# Fitting a nanobody to a C-type lectin domain

How can a binder cover hydrophobic side chains while accommodating the charges beside them? A mostly helical site on a C-type lectin domain-containing protein from Percomorphaceae poses this problem, mixing nonpolar, acidic and basic residues.

Target sequence: MCCFFFMADKLILIKENKTWEEALDYCRIFHRGLVSITNPYQQRWAEVRAKNASSPFVWLSLRYSCTLDLWFWVNDKLVCYEKWSREGKTEDCGRAVGMQSGGQYEWVSQRDNETYNFVCFK

Starting nanobody: QWQLVESGGGLVQAGGSLRLSCTASGFTSNFDLMGWYRQTAGNEREWVALITRRGFSFYADSVKGRFTISRDNAKNTVYLQMNSLKPEDTAVYYCTANYDLSISSLGDGYWGQGTPVTVSS

Computed backbone of the complex, before any changes:
């Protein structure tokens, strides 16, 4: 199956700036993982949370694999739904994905050592 | 047999410092998560500081800037440097370790017996 439908999951914004790997571990420790977005309903829910962020982006659990030359969600869900900004899909090592915290809430590839707020599944 | 052995607790005046340590023995691999909880009388245990195998540290708001957690993976040991101690920090401090990052229940990991810390005013 290409995408999973998650109607019941609640989201929480963490208003602390962390690198992608720190955010990933934080959400695994305290919540149910760093958010993945596989359908437009999850995108809408993430936008509602992200608008309160204090950073220009919020981390998603999407990462580029240099070994496999593909984007993947950390928990191995297929990438079916996408909301990339026009020039935002830079495929390079050490890249993960931030969603804009306002405007069009589009996805932009960012270096994984940048620090942003992030969204966990609660 | 496995053990989590805590040391470093005691009585200290407000504004003082203590260093707690906890050594895990009888385990064959490093833990994904180690850390410290504390418990005051009549309350449930609350997390204080956690550190992952990769060295990422997380702190409860009440201790940020005053406490520093670190670990030595070669010795399977976790440390808590507690500075600028306040009477509110008085509690029994428990070492915890887990082969999973999740803290969703107190029964999922390994726990020490606790070391009392008293901060007098």
């Amino acid at each position: 199956m290409c995408c999973f439908f998650f109607m019941a999951d609640k989201l929480i914004l963490i208003k602390e700036n962390k690198t992608w790997e720190e955010a990933l571990d934080y959400c695994r420790i305290f919540h149910r993982g760093l958010v993945s977005i596989t359908n437009p309903y999850q995108q809408r829910w993430a936008e509602v949370r992200a608008k309160n962020a204090s950073s220009p982006f919020v981390w998603l659990s999407l990462r580029y694999s240099c070994t496999l030359d593909l984007w993947f969600w950390v928990n191995d869900k297929l990438v079916c739904y996408e909301k990339w900004s026009r020039e935002g899909k830079t495929e390079d090592c050490g890249r993960a994905v931030g969603m804009q915290s306002g405007g069009q809430y589009e996805w932009v590839s960012q270096r994984d050592n940048e620090t942003y707020n992030f969204v966990c599944f609660k | 047999q496995w053990q989590l052995v805590e040391s470093g607790g005691g009585l200290v005046q407000a504004g003082g410092s203590l260093r707690l340590s906890c050594t895990a023995s009888g385990f064959t691999s490093n833990f994904d998560l180690m850390g410290w909880y504390r418990q005051t009388a009549g309350n449930e245990r609350e997390w204080v500081a956690l550190i992952t195998r990769r060295g990422f540290s997380f702190y409860a708001d009440s201790v940020k800037g005053r406490f520093t957690i670190s670990r030595d993976n070669a010795k399977n040991t976790v440390y808590l440097q507690m500075n600028s101690l306040k009477p509110e920090d008085t509690a029994v401090y428990y070492c915890t370790a887990n082969y999973d990052l999740s803290i969703s229940s107190l029964g999922d990991g390994y726990w020490g017996q606790g070391t009392p810390v008293t901060v007098s005013s």

All structures and binding effects here come from prediction, not laboratory testing. Each design modifies the template, meaning the best design so far. Numbering is sequential along each chain and follows no antibody scheme.

## Design 1: R53L

Would swapping the template for the R53L variant improve predicted binding? Yes, and it becomes the new template.

Neither arginine nor leucine at this CDR2 position keeps contact with the target. The replacement removes a positive charge, but the contacts do not explain the gain.

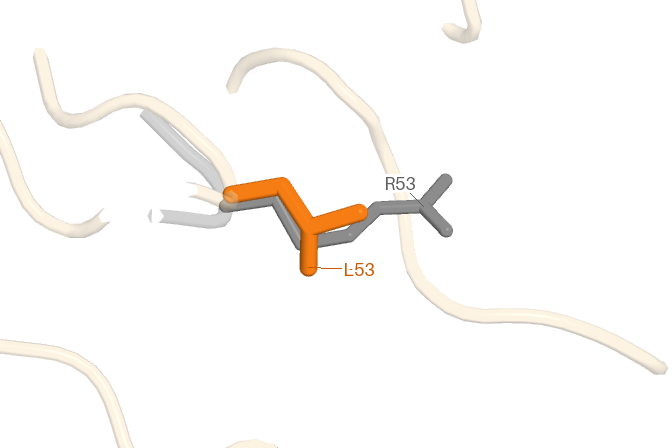
R53L, with no target residue near enough to draw; close-ups show old side chains in gray, new ones in orange and target residues in blue. These views use one predicted model apiece and draw its polar contacts as dashes; the discussion ignores those that don't recur across predictions.

## Design 2: L50S, F58P, L101I

Which way does predicted binding move with L50S, F58P and L101I? Sharply downward, so the template stays.

In the template's CDR2, L50 rests against target F30, and F58 against target E22, Y26, I29 and F30. In CDR3, L101 meets target D25, R28 and I29. The variant cannot be placed reliably. Serine and proline probably remove needed hydrophobic surface, though no single replacement can be blamed.

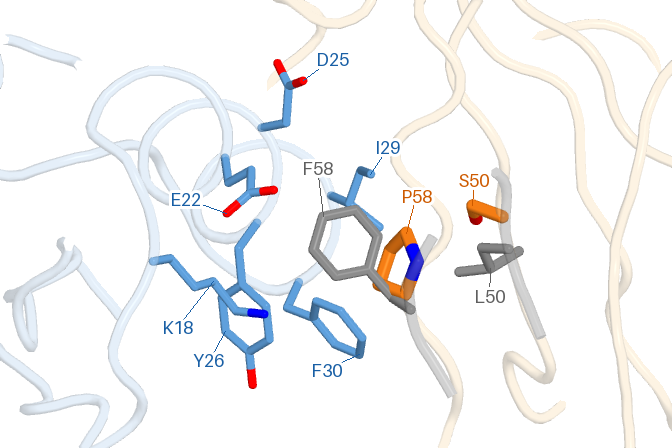
F58P and L50S, with target residues including E22, Y26, I29 and F30.

## Design 3: L101K

How is modelled binding affected by L101K? Negatively, and leucine is kept.

Lysine forms a salt bridge with target D25, but gives up leucine's contact with target I29 and brings positive charge near target R28. Binder R54 also shifts its salt bridge from target D25 to E21. Lost packing and repulsion may outweigh the new charge pair.

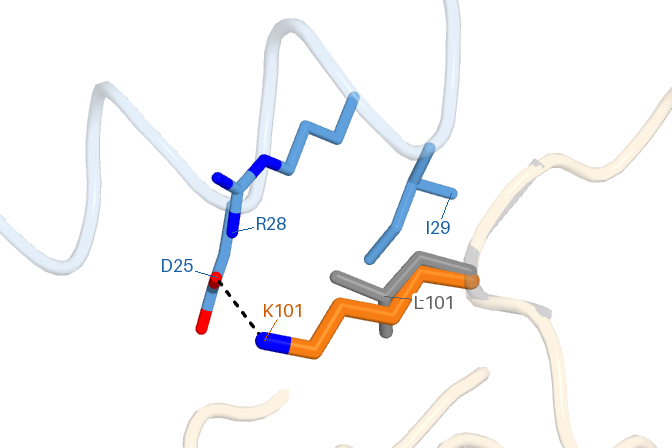
L101K beside target D25, R28 and I29.

## Design 4: T52S

Would adopting T52S improve expected binding? Yes, and serine joins the template.

Threonine at this CDR2 position both presses against target D25 and hydrogen-bonds to it. Serine, one methyl group smaller, keeps only the hydrogen bond. The hydroxyl appears to be the useful part, and the methyl may crowd it.

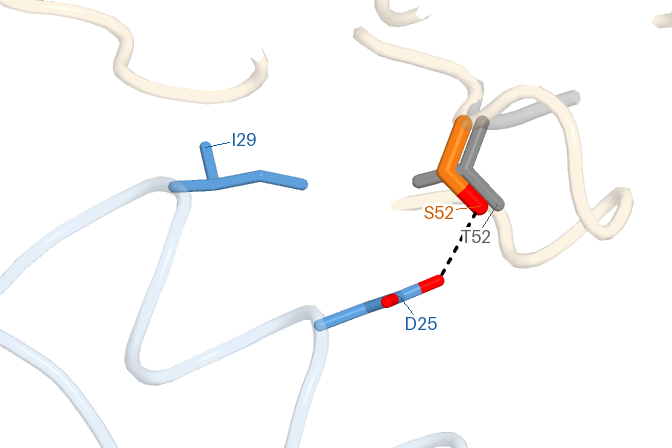
T52S beside target D25 and I29.

## Design 5: D108N

In which direction does D108N shift predicted binding? Neither, to any real degree, so the template stands.

This CDR3 residue has no lasting target contact as an acid or an amide, which may be why its charge matters little.

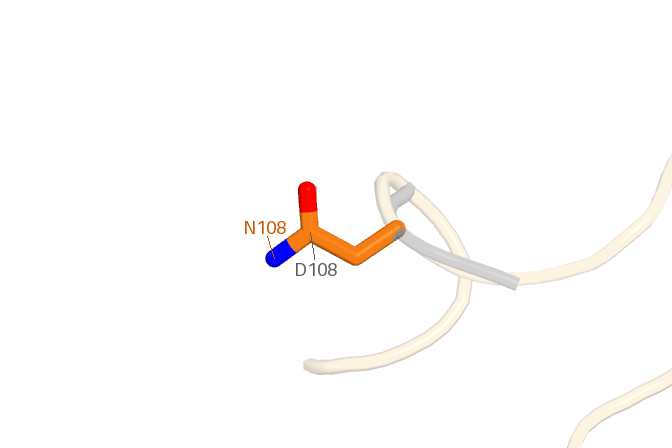
D108N, with no target residue close enough to show.

## Design 6: N98S

How does N98S affect computed binding? It hardly does, and the template is unchanged.

One small polar side chain replaces another in CDR3, and neither engages the target consistently.

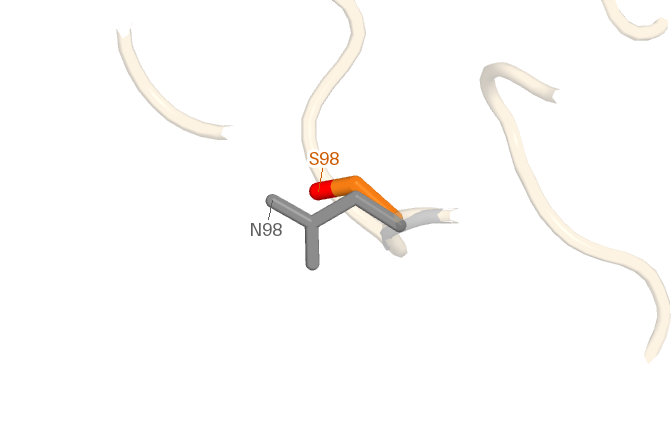
N98S, with no target residue within drawing range.

## Design 7: L33D, L50T, L101D

Would L33D, L50T and L101D together improve on the template? No, they are a large predicted setback and are dropped.

In CDR1, D33 keeps leucine's contact with target I29 and adds a salt bridge to target R28, which binder D100 now also pairs with. However, T50 touches target I29 instead of F30, and D101 disengages. Binder I103 loses its backbone hydrogen bond to target I29 and its packing against I29 and F30. The salt bridges apparently cannot repay these combined losses.

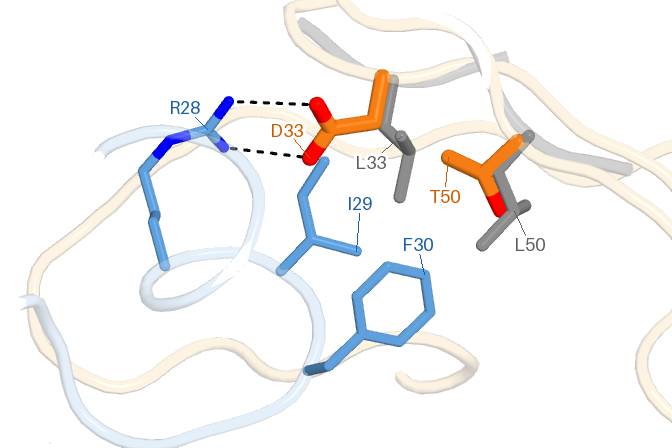
L33D and L50T beside target R28, I29 and F30.

## Design 8: S57A

Does S57A move modelled binding up or down? It stays about level, and serine remains.

Both side chains only graze target E22, suggesting that this CDR2 hydroxyl contributes little.

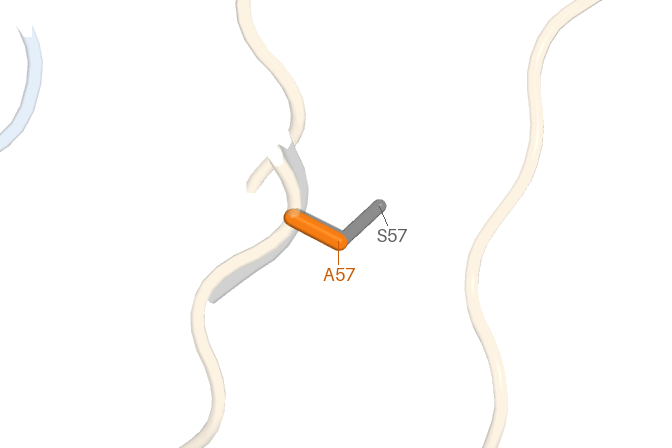
S57A, with no target residue near enough to draw.

## Design 9: S102R

What does S102R do to predicted binding? It weakens it greatly, so the template is retained.

Serine and arginine alike just brush target R28 and I29, so the contacts leave the loss unexplained. A bulky cation might repel target R28 or disturb CDR3 between binder L101 and I103.

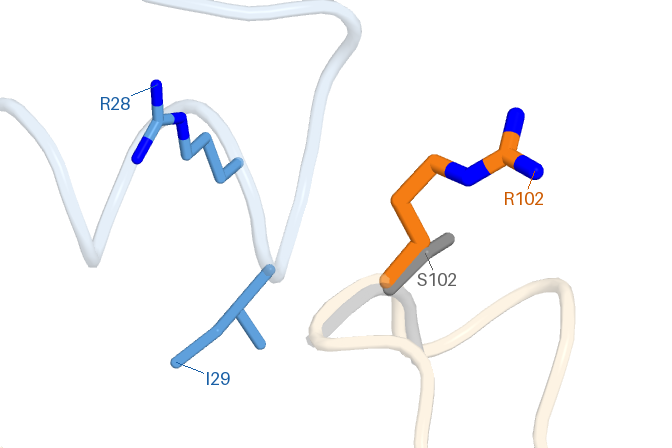
S102R beside target R28 and I29.

## Design 10: R54K, F56N, S57M

Would trading the template for R54K, F56N and S57M help? No, expected binding falls steeply, and none is kept.

All three lie in CDR2. K54 forms salt bridges with target E21 and D25, whereas arginine paired with D25 and sat near target R28. N56 hydrogen-bonds to target D25 and touches E22, but phenylalanine covered E21, E22 and D25. Binder residues 57 and 58 lose touch with target E22. Removing the aromatic ring is a plausible cause, though it is not tested alone.

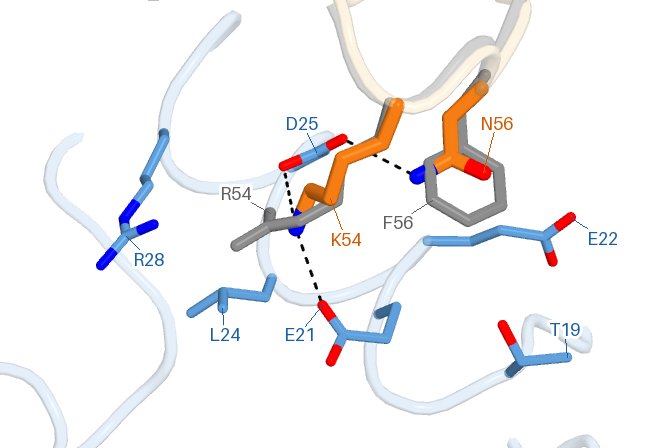
F56N and R54K, with target residues including E21, E22, D25 and R28.

## Design 11: L50M

Which way does L50M send computed binding? Far downward, so leucine stays.

Leucine sits against target F30, while the methionine variant has no dependable placement. Methionine is also hydrophobic, so leucine's shorter, branched shape probably matters.

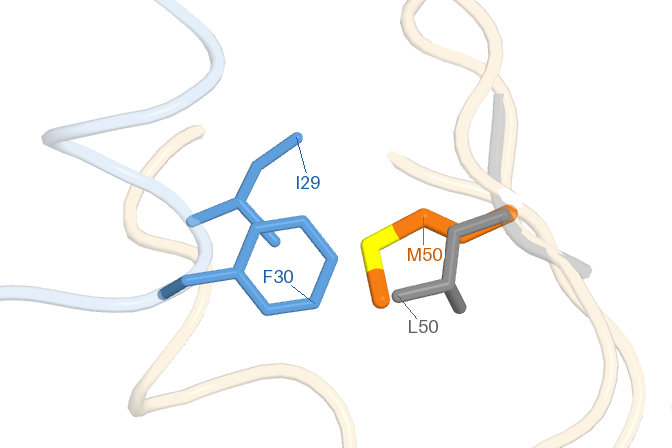
L50M laid onto the earlier design's pose, beside target I29 and F30.

## Design 12: S52T, S57A, D108N

How is predicted binding affected by S52T, S57A and D108N? Negatively, and the template holds.

T52 touches target D25 without serine's hydrogen bond, while A57 and N108 make no stable contact. Binder F58 loses target E22, and binder L101 loses target D25. Since S57A and D108N are each neutral alone, the return to threonine is the likely cause, in agreement with design 4.

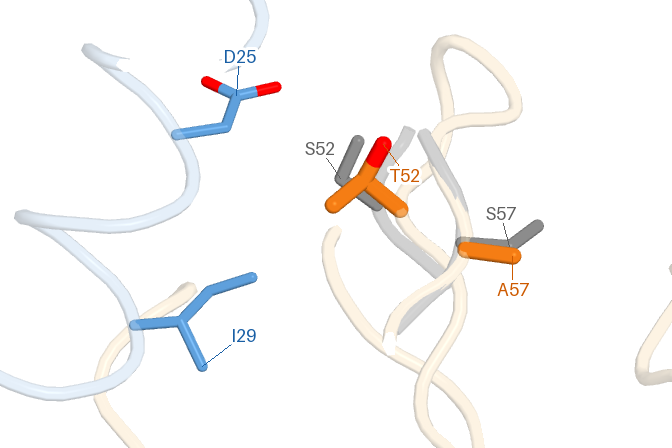
S52T and S57A, with target D25 and I29.

## Design 13: T28K

Would switching to T28K strengthen modelled binding? No, it is a setback, and threonine is kept.

This binder CDR1 position gains length and positive charge, but holds no target contact before or after. The contacts offer no explanation.

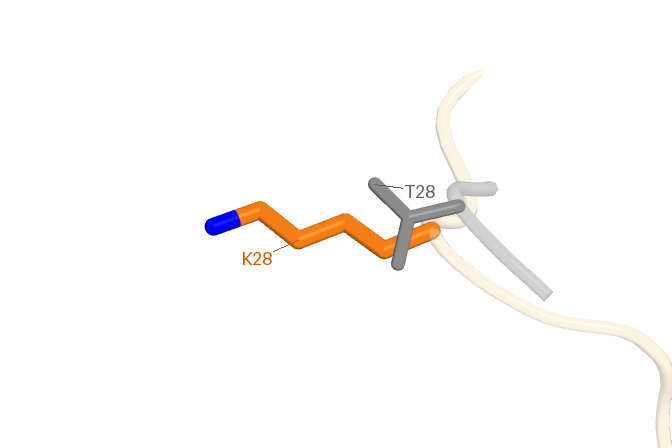
Binder T28K, with no target residue close enough to show.

## Design 14: L101Y

In which direction does L101Y take expected binding? Steeply downward, leaving the template as it is.

Tyrosine meets target D25, R28 and I29, just as leucine does, so the partners alone do not explain the drop. Its larger, rigid ring may fit them less comfortably.

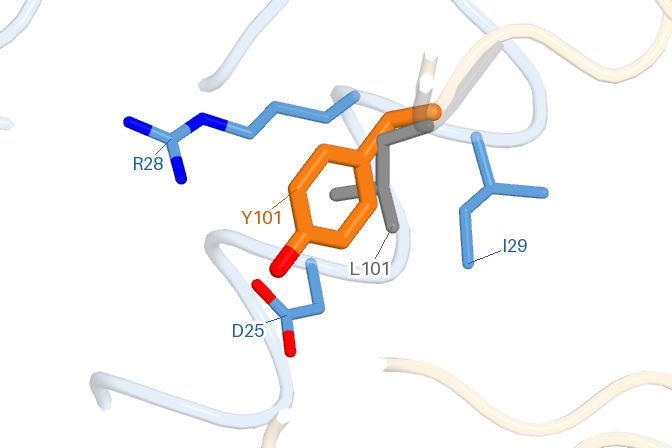
L101Y beside target D25, R28 and I29.

## Design 15: N98S, S104E, G107K

How do N98S, S104E and G107K affect predicted binding? Positively, and all three are carried forward.

None of these CDR3 positions contacts the target steadily, before or after. N98S alone is neutral, so the new charges may help, perhaps by shaping the loop, but neither is tested separately.

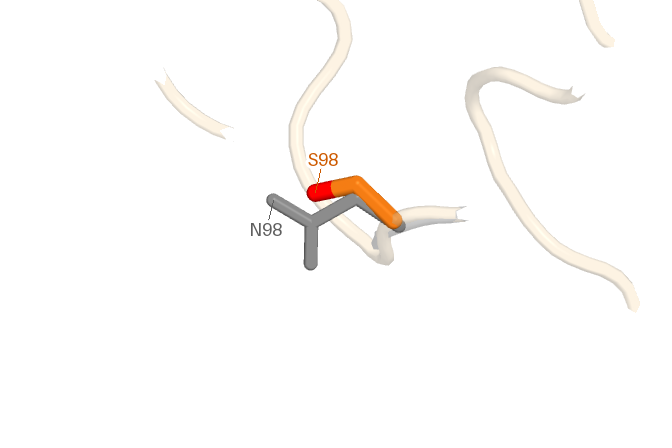
N98S, with no target residue near enough to draw.

## What this target wants

Design 15 is the best overall, combining T52S, R53L, N98S, S104E and G107K. It is predicted to bind far better than the starting nanobody, with a confidently modelled interface.

Final sequence: QWQLVESGGGLVQAGGSLRLSCTASGFTSNFDLMGWYRQTAGNEREWVALISLRGFSFYADSVKGRFTISRDNAKNTVYLQMNSLKPEDTAVYYCTASYDLSIESLKDGYWGQGTPVTVSS

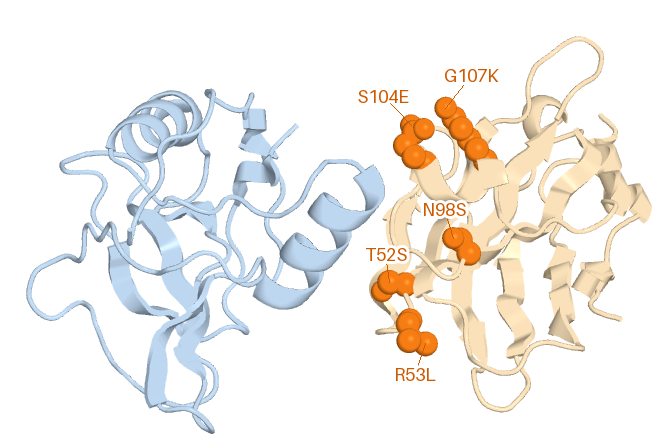
The final complex, with the target pale blue, the binder pale orange and side chains that differ from the start as orange spheres.

The predictions favor a hydrophobic cover over target I29 and F30, built from binder L33, framework W47, L50, F58, L101 and I103, with I103 adding a backbone hydrogen bond. Shape appears to count: leucine fares best among the residues tried at binder positions 50 and 101.

On the acidic side, the favored designs keep aromatic binder F56 across target E21, E22 and D25. Target D25 also takes a hydrogen bond from the small binder S52 and a salt bridge from binder R54. Outside the direct contacts, the predictions favor L53 and the combined CDR3 replacements, for unclear reasons.

They disfavor trading hydrophobic packing for salt bridges, as well as methionine at binder position 50, lysine or tyrosine at 101, arginine at 102 and lysine at 28.